# Side-chain requirements for a minibinder against a Kribbella EVE domain protein

The site considered here, on an EVE domain-containing protein from Kribbella, is built mostly from loops and mixes basic side chains with aromatic rings, polar groups and an aspartate. The chemical problem is to cover this surface while compensating its charged and polar groups for the water they lose.

Target sequence: MTRRVTADNLGGWILKCNPSLTELPELVAHGVETWCVQDNYRSAIFAAGQPVFLWVSGSSGATPEPGIHAVGEIRGPAYWATKYVVPLSLRFLGDPLPRTEIAAQPALSTLEVLRQPHMSNPSFATIPEAGALRRLLAESLR

Starting minibinder, 78 residues: QNYLTKKEIAELLLLIIRLFEAGKLTIELLLEAEDYYNNKQTYAAETGHPEALSEAQQRLVNAFFRGMRAKVRAREAQ

Predicted structure:
Amino acid sequence: MTRRVTADNLGGWILKCNPSLTELPELVAHGVETWCVQDNYRSAIFAAGQPVFLWVSGSSGATPEPGIHAVGEIRGPAYWATKYVVPLSLRFLGDPLPRTEIAAQPALSTLEVLRQPHMSNPSFATIPEAGALRRLLAESLR
Amino acid sequence: QNYLTKKEIAELLLLIIRLFEAGKLTIELLLEAEDYYNNKQTYAAETGHPEALSEAQQRLVNAFFRGMRAKVRAREAQ
Repeated sequence: MTRRVTADNLGGWILKCNPSLTELPELVAHGVETWCVQDNYRSAIFAAGQPVFLWVSGSSGATPEPGIHAVGEIRGPAYWATKYVVPLSLRFLGDPLPRTEIAAQPALSTLEVLRQPHMSNPSFATIPEAGALRRLLAESLR
Repeated sequence: QNYLTKKEIAELLLLIIRLFEAGKLTIELLLEAEDYYNNKQTYAAETGHPEALSEAQQRLVNAFFRGMRAKVRAREAQ
């Protein structure tokens, strides 16, 4: 079941990248300034400074490895270009944080992107879930 | 069922209108309905289902929810 995001529970946004639709090495080489999102109540919450995690989807054992590949922040409200997008800045990790490592954490058992693999952008992590993600990232010097 | 048919989407929007007119539509219920719709529509779009809405149809439904959120919030602020 999807959870309602509010200003009170938002720890960070999760934006899904499907590598069969997006050339991830191209994004790493050229940088990323926007990301496609749905025009819904969630995207209406976007504001500069909100944390973002880039979630790469895929099958177990796939290349690129499923998991978090970048971290960053929202830079402003979503807007219409050719598609509906949110401006952001992302720093790509040297090594991704694998989905398998994330899924092994009890504190992340309810993470929406794990429970609802077809969920629309944006997904989110609650404040405690974002804290757990940041702890994993820090432990791995990512 | 992992998706909604176009008819079921229309029925959902009509139900939302009826709940609003009856004074039974809260912002919480509306946002739950919007998340429900978005989850089902994303599944249909990602799997290439014949019932997936076109881009234009998605924009119309998104505009409906945007307008309804404004109406419900305005009423609740009274």

All structures and binding effects described here are computed estimates that await experimental confirmation. Each mutant is made from, and compared with, the best design so far, called the parent.

(1) R59K changes an arginine in binder helix 3 that rests against target Trp80. The mutant is predicted to underperform the parent and is dropped. Lysine still meets Trp80, but binder Asn39 loses its hydrogen bond to target Gln116, and binder Glu46 loses its salt bridge to target Lys16 and hydrogen bond to His118. The flat guanidinium of arginine may seat on the indole ring in a way that also positions helix 2.

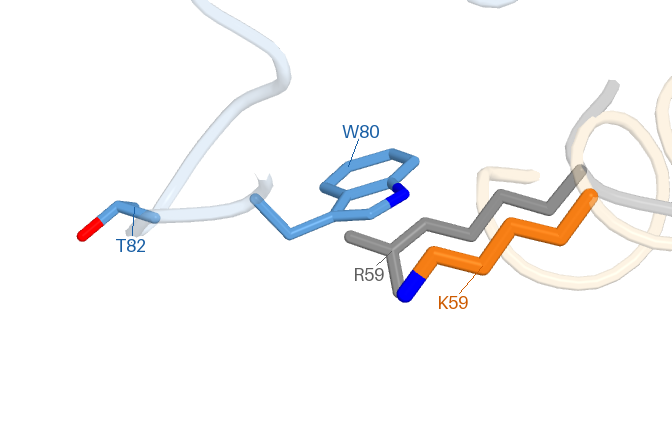
R59K near target Trp80 and Thr82, with the old side chain in gray, the new one in orange and target residues in blue. Only one of the repeated predictions is pictured each time, with dashes for its possible hydrogen bonds; the text goes by what most predictions agree on, which may be fewer bonds.

(2) R59M replaces the same arginine, beside target Trp80, with a flexible, uncharged side chain. In short, predicted binding is far worse, and the parent stands. The mutant cannot be placed reliably on the target. Methionine often suits aromatic neighbors, so the result suggests that nonpolar contact alone is insufficient here.

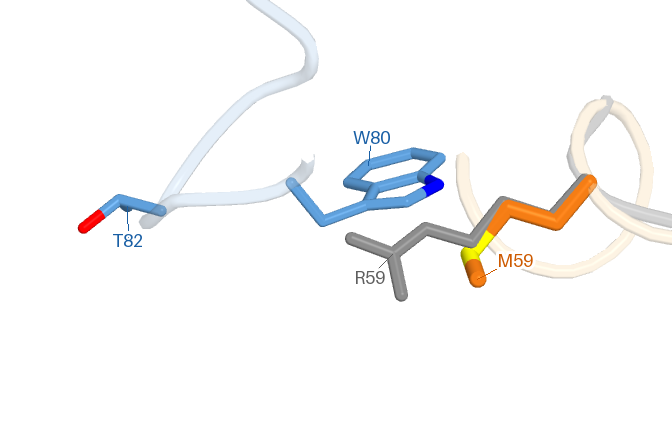
R59M with target Trp80 and Thr82.

(3) R59E reverses the charge of the binder residue lying against target Trp80. The swap appears highly unfavorable to modelled binding and is discarded. No dependable binding geometry emerges. A carboxylate is a poor partner for an electron-rich ring face and might also be repelled by target Asp39. Together, the lysine, methionine and glutamate mutants suggest that both the charge and the shape of arginine matter.

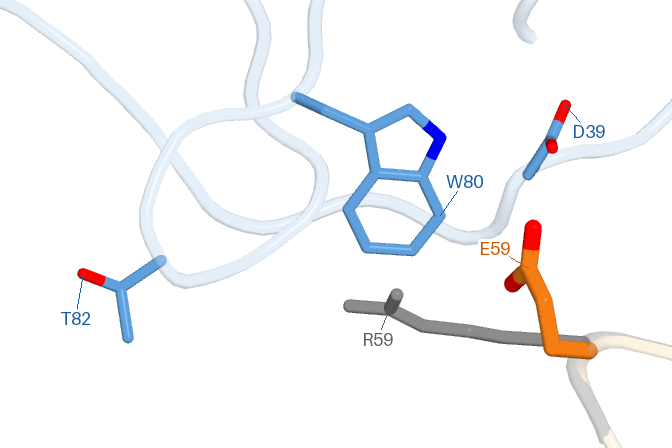
R59E superimposed on the parent's pose, with target Asp39, Trp80 and Thr82.

(4) E46Y alters a glutamate in binder helix 2 that forms a salt bridge with target Lys16 and a hydrogen bond with His118. Carrying this swap, the binder is predicted to interact far more weakly than the parent, so glutamate stays. The mutant's position on the target is uncertain. Loss of the negative charge, the bulk of the ring, or both could be responsible.

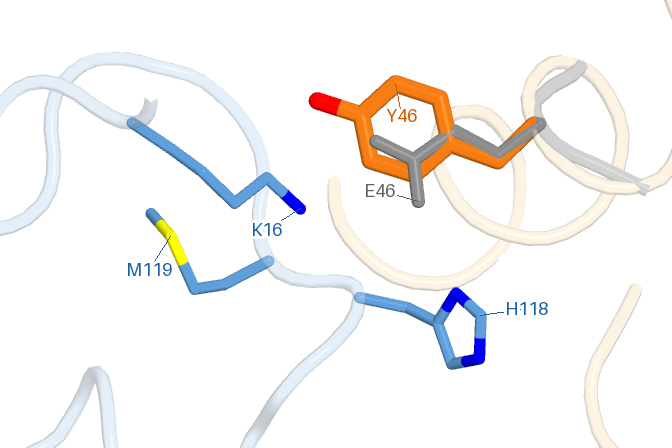
E46Y overlaid on the parent's pose, with target Lys16, His118 and Met119.

(5) E46A trims the same glutamate, the partner of target Lys16 and His118, to a methyl side chain. The mutant is computed to fall far behind the parent and is not kept. Again, no trustworthy complex results. Since alanine is unlikely to crowd anything, the missing carboxylate is the simplest explanation shared with the tyrosine mutant.

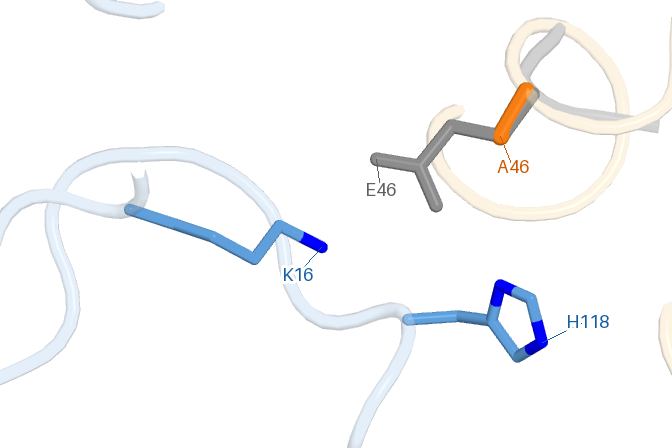
E46A placed on the parent's pose, with target Lys16 and His118.

(6) R69M exchanges an arginine in binder helix 3 that lies against target Tyr41. The predicted verdict is much worse, and arginine is retained. The mutant has no well-defined bound arrangement. Methionine preserves much of the side chain's length, which points to a role for the guanidinium, possibly a cation–π attraction to the tyrosine ring.

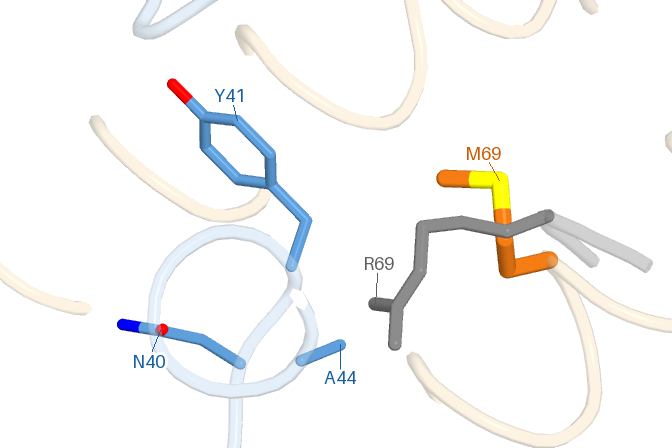
R69M with target Asn40, Tyr41 and Ala44.

(7) R69L puts a branched hydrocarbon in place of that arginine next to target Tyr41. In the parent, this swap seems strongly unfavorable to predicted binding, and it is set aside. Its contacts cannot be assigned with confidence. The similar results for leucine and methionine suggest that this position needs reach or charge that neither supplies.

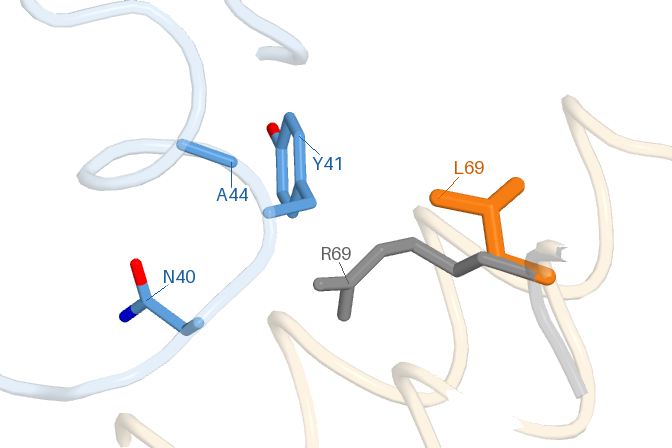
R69L superimposed on the parent's pose, with target Asn40, Tyr41 and Ala44.

(8) D35E adds a methylene to an aspartate in binder helix 2 that contacts and hydrogen-bonds to target Tyr41 while forming a salt bridge with target Arg42. The resulting interaction is expected to be far weaker than the parent's, and the swap is dropped. No reliable placement is found. Because the charge is conserved, geometry is the likely cause: the longer side chain may push the carboxylate beyond the point where it can serve both partners.

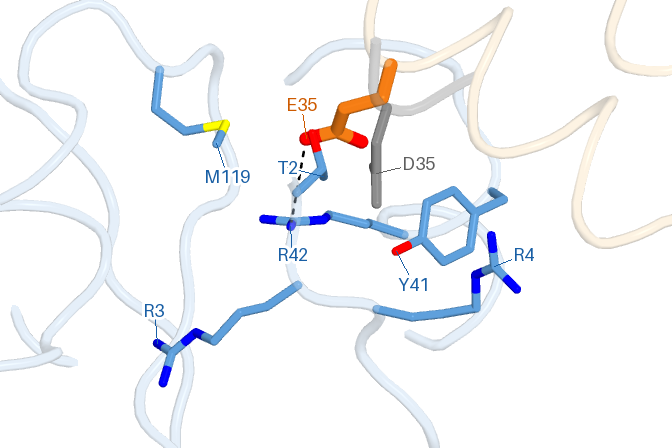
D35E among target Thr2, Arg3, Arg4, Tyr41, Arg42 and Met119.

(9) I27M changes an isoleucine in binder helix 2 that has no persistent contact with the target. The mutant is predicted to outperform the parent and becomes the new parent. Met27 only grazes target Arg4. An unbranched side chain may reach that arginine more easily, but so slight a contact does not fully explain the gain.

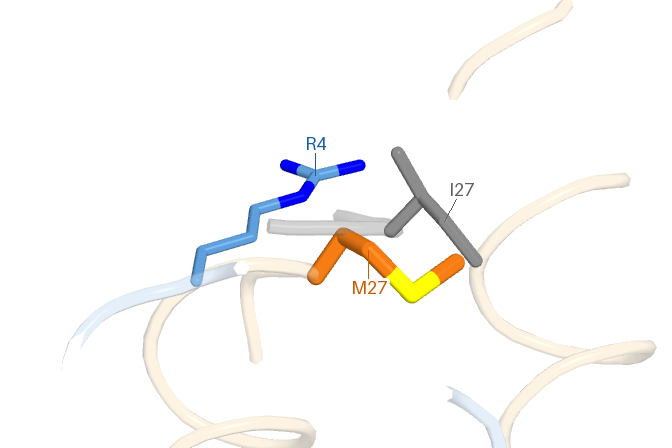
I27M with target Arg4.

(10) L31D, made in the parent carrying Met27, replaces a helix 2 leucine that nestles against target Arg4 and Tyr41. In a word, the predicted effect is neutral, and leucine stays. Asp31 keeps contact with both residues and adds a salt bridge to Arg4. The ion pair may do no more than offset the loss of nonpolar surface and the cost of stripping water from a carboxylate.

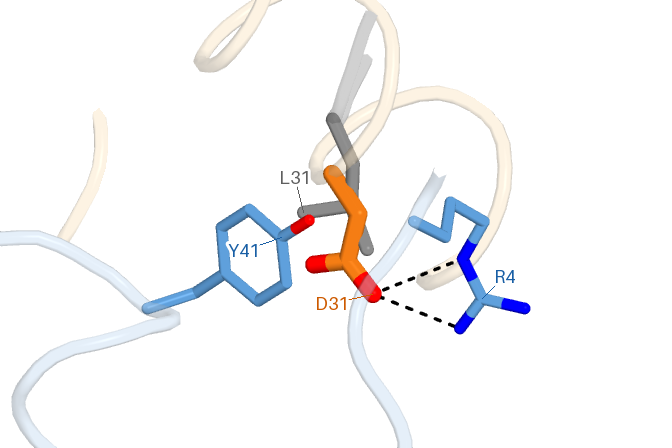
L31D with target Arg4 and Tyr41.

(11) E76R reverses a charge near the end of binder helix 3, where glutamate makes no lasting target contact. The swap appears unfavorable to computed binding and is not carried forward. Arginine makes no steady contact either, so the interface offers no direct explanation. A less favorable net charge toward this basic site is one possibility.

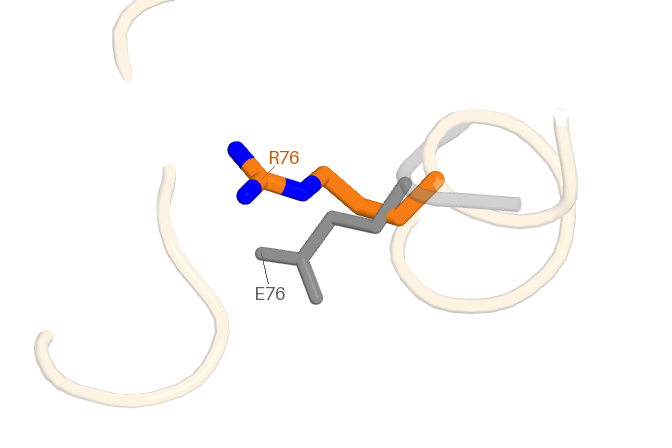
E76R with the parent binder overlaid on the mutant's pose and no target residue near enough to draw.

(12) E46Q substitutes an amide for the binder carboxylate that, in the current parent, pairs with target Lys16. With this swap, the modelled interaction is far weaker, and the parent is unchanged. The bound orientation becomes uncertain. Glutamine has nearly the size of glutamate and can still form hydrogen bonds, so this mutant, alongside the tyrosine and alanine mutants, implicates the negative charge itself.

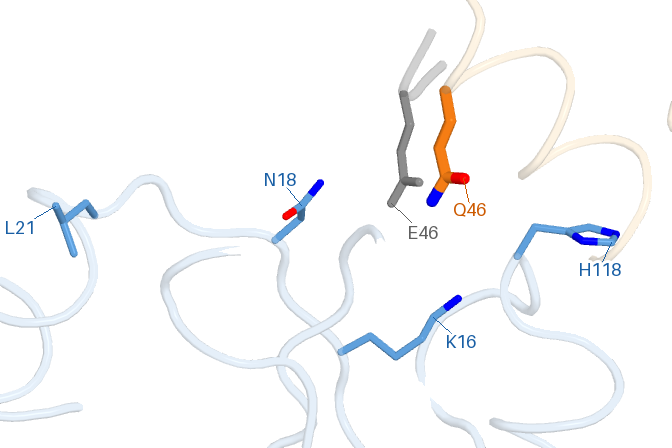
E46Q with target Lys16, Asn18, Leu21 and His118.

(13) T42R enlarges a threonine in binder helix 2 that sits against target Ser120. The mutant is predicted to trail the parent by a wide margin and is discarded. It yields no convincing complex. A long cation may be hard to fit against this loop and could be repelled by target Lys16, although the swap does not separate size from charge.

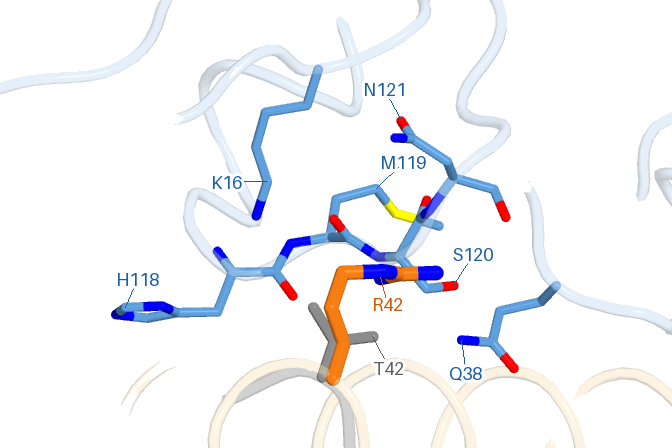
T42R laid over the parent's pose, with target Lys16, Gln38, His118, Met119, Ser120 and Asn121.

(14) N38T changes an asparagine in binder helix 2 that lightly brushes target Gln38, Asn40 and Ser120. The computed outcome is essentially neutral, so asparagine remains. Threonine settles against target Gln38, and binder Asn62 gains contact with target Asp39. The position seems to accept either small polar residue, with no evident benefit from the added contacts.

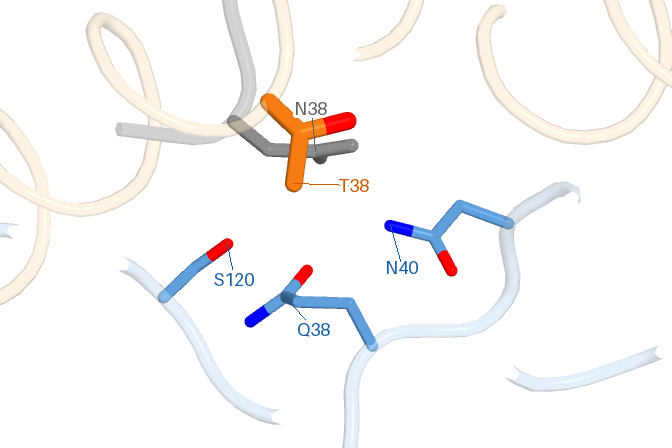
N38T with target Gln38, Asn40 and Ser120.

(15) E55Q neutralizes a glutamate in binder helix 3 that forms a salt bridge with target Lys83. The swap appears favorable to predicted binding and joins I27M in the parent. Gln55 only skims target Thr82 and Lys83, while binder Asn62 comes into contact with target Asp39. An exposed salt bridge can be worth little, and releasing this one may let helix 3 seat better. The Asn62 contact is unlikely to be the whole reason, since it also appears with N38T.

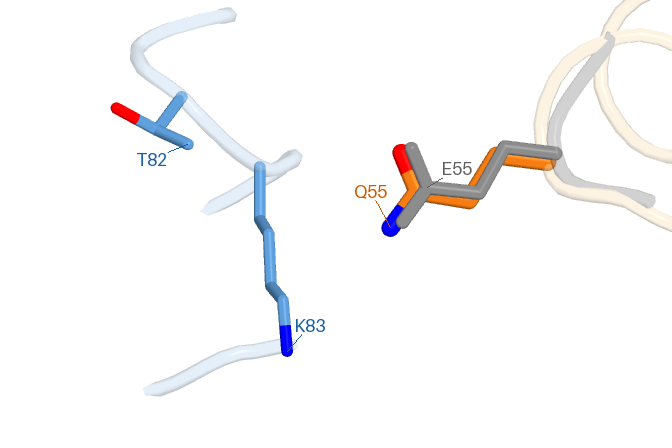
E55Q with target Thr82 and Lys83.

(16) L31D is now made in the parent carrying Met27 and Gln55, where the leucine still lies against target Arg4 and Tyr41. This binder is predicted to interact more weakly than the parent, and leucine is kept. Asp31 again touches both residues and forms a salt bridge with Arg4, which also gains contact with binder Glu28. As in mutant 10, the ion pair brings no net advantage over nonpolar packing. The shift from neutral to unfavorable suggests a dependence on background that the contacts do not explain.

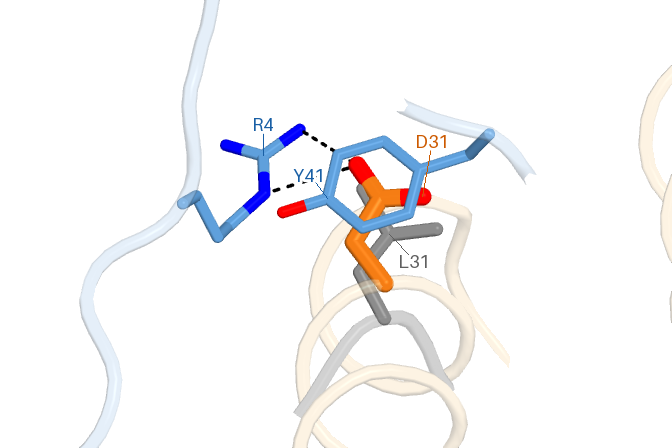
L31D beside target Arg4 and Tyr41.

(17) H49N replaces a histidine in a binder loop that has no sustained contact with the target. The mutant roughly matches the parent in predicted binding and is not adopted. Asparagine likewise makes no steady contact, and binder Glu34 loses its hydrogen bond to the backbone of target Tyr41. The loop seems to tolerate this swap, and that hydrogen bond may contribute only modestly.

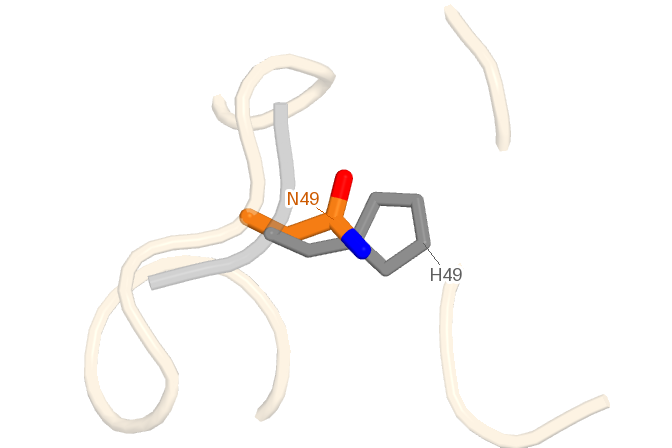
H49N, with no target residue close enough to be shown.

The best design overall carries I27M and E55Q. It is predicted to bind far better than the starting design, and its interface is modelled with confidence.

Final sequence: QNYLTKKEIAELLLLIIRLFEAGKLTMELLLEAEDYYNNKQTYAAETGHPEALSQAQQRLVNAFFRGMRAKVRAREAQ

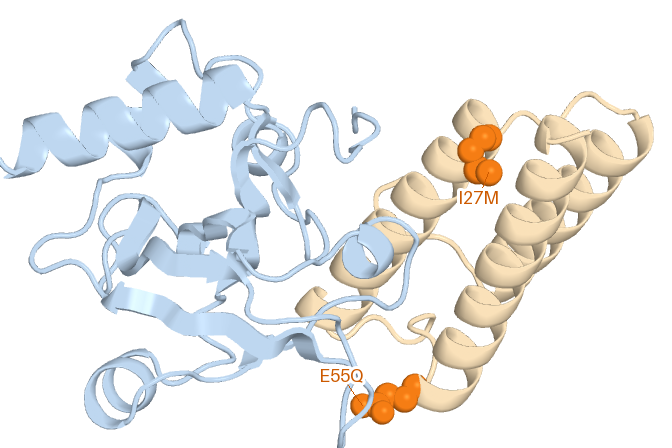
The whole final complex, with the target in pale blue, the binder in pale orange and the side chains changed by I27M and E55Q as orange spheres.

On binder helix 2, the predictions favor precisely placed acids. Position 46 needs a negative charge, supplied by glutamate, facing target Lys16 and His118. Position 35 needs the short reach of aspartate, which in the final complex engages target Thr2, Tyr41 and Arg42. Leucine is the safer choice at position 31, against target Arg4 and Tyr41, and threonine is much preferred to arginine at binder position 42, against target Ser120.

On helix 3, the predictions favor arginine against the target's aromatic rings, at position 59 for Trp80 and position 69 for Tyr41. Further modelled contacts, untested by swaps, join binder Glu34 to target Asn40 and Tyr41, binder Asn39 to target Met119 and Ser120, binder Tyr43 to target His118, and binder Asn62 and Arg66 to target Asp39.

The predicted gains come from the margins of the interface, with methionine at binder position 27 and glutamine at 55, while positions 38 and 49 tolerate the polar swaps tried. The predictions argue against neutralizing Glu46, lengthening Asp35, replacing Arg59 or Arg69, or introducing arginine at 42 or 76. They also caution against valuing a salt bridge for its own sake, since adding one at position 31 does not help and giving one up at position 55 accompanies better predicted binding.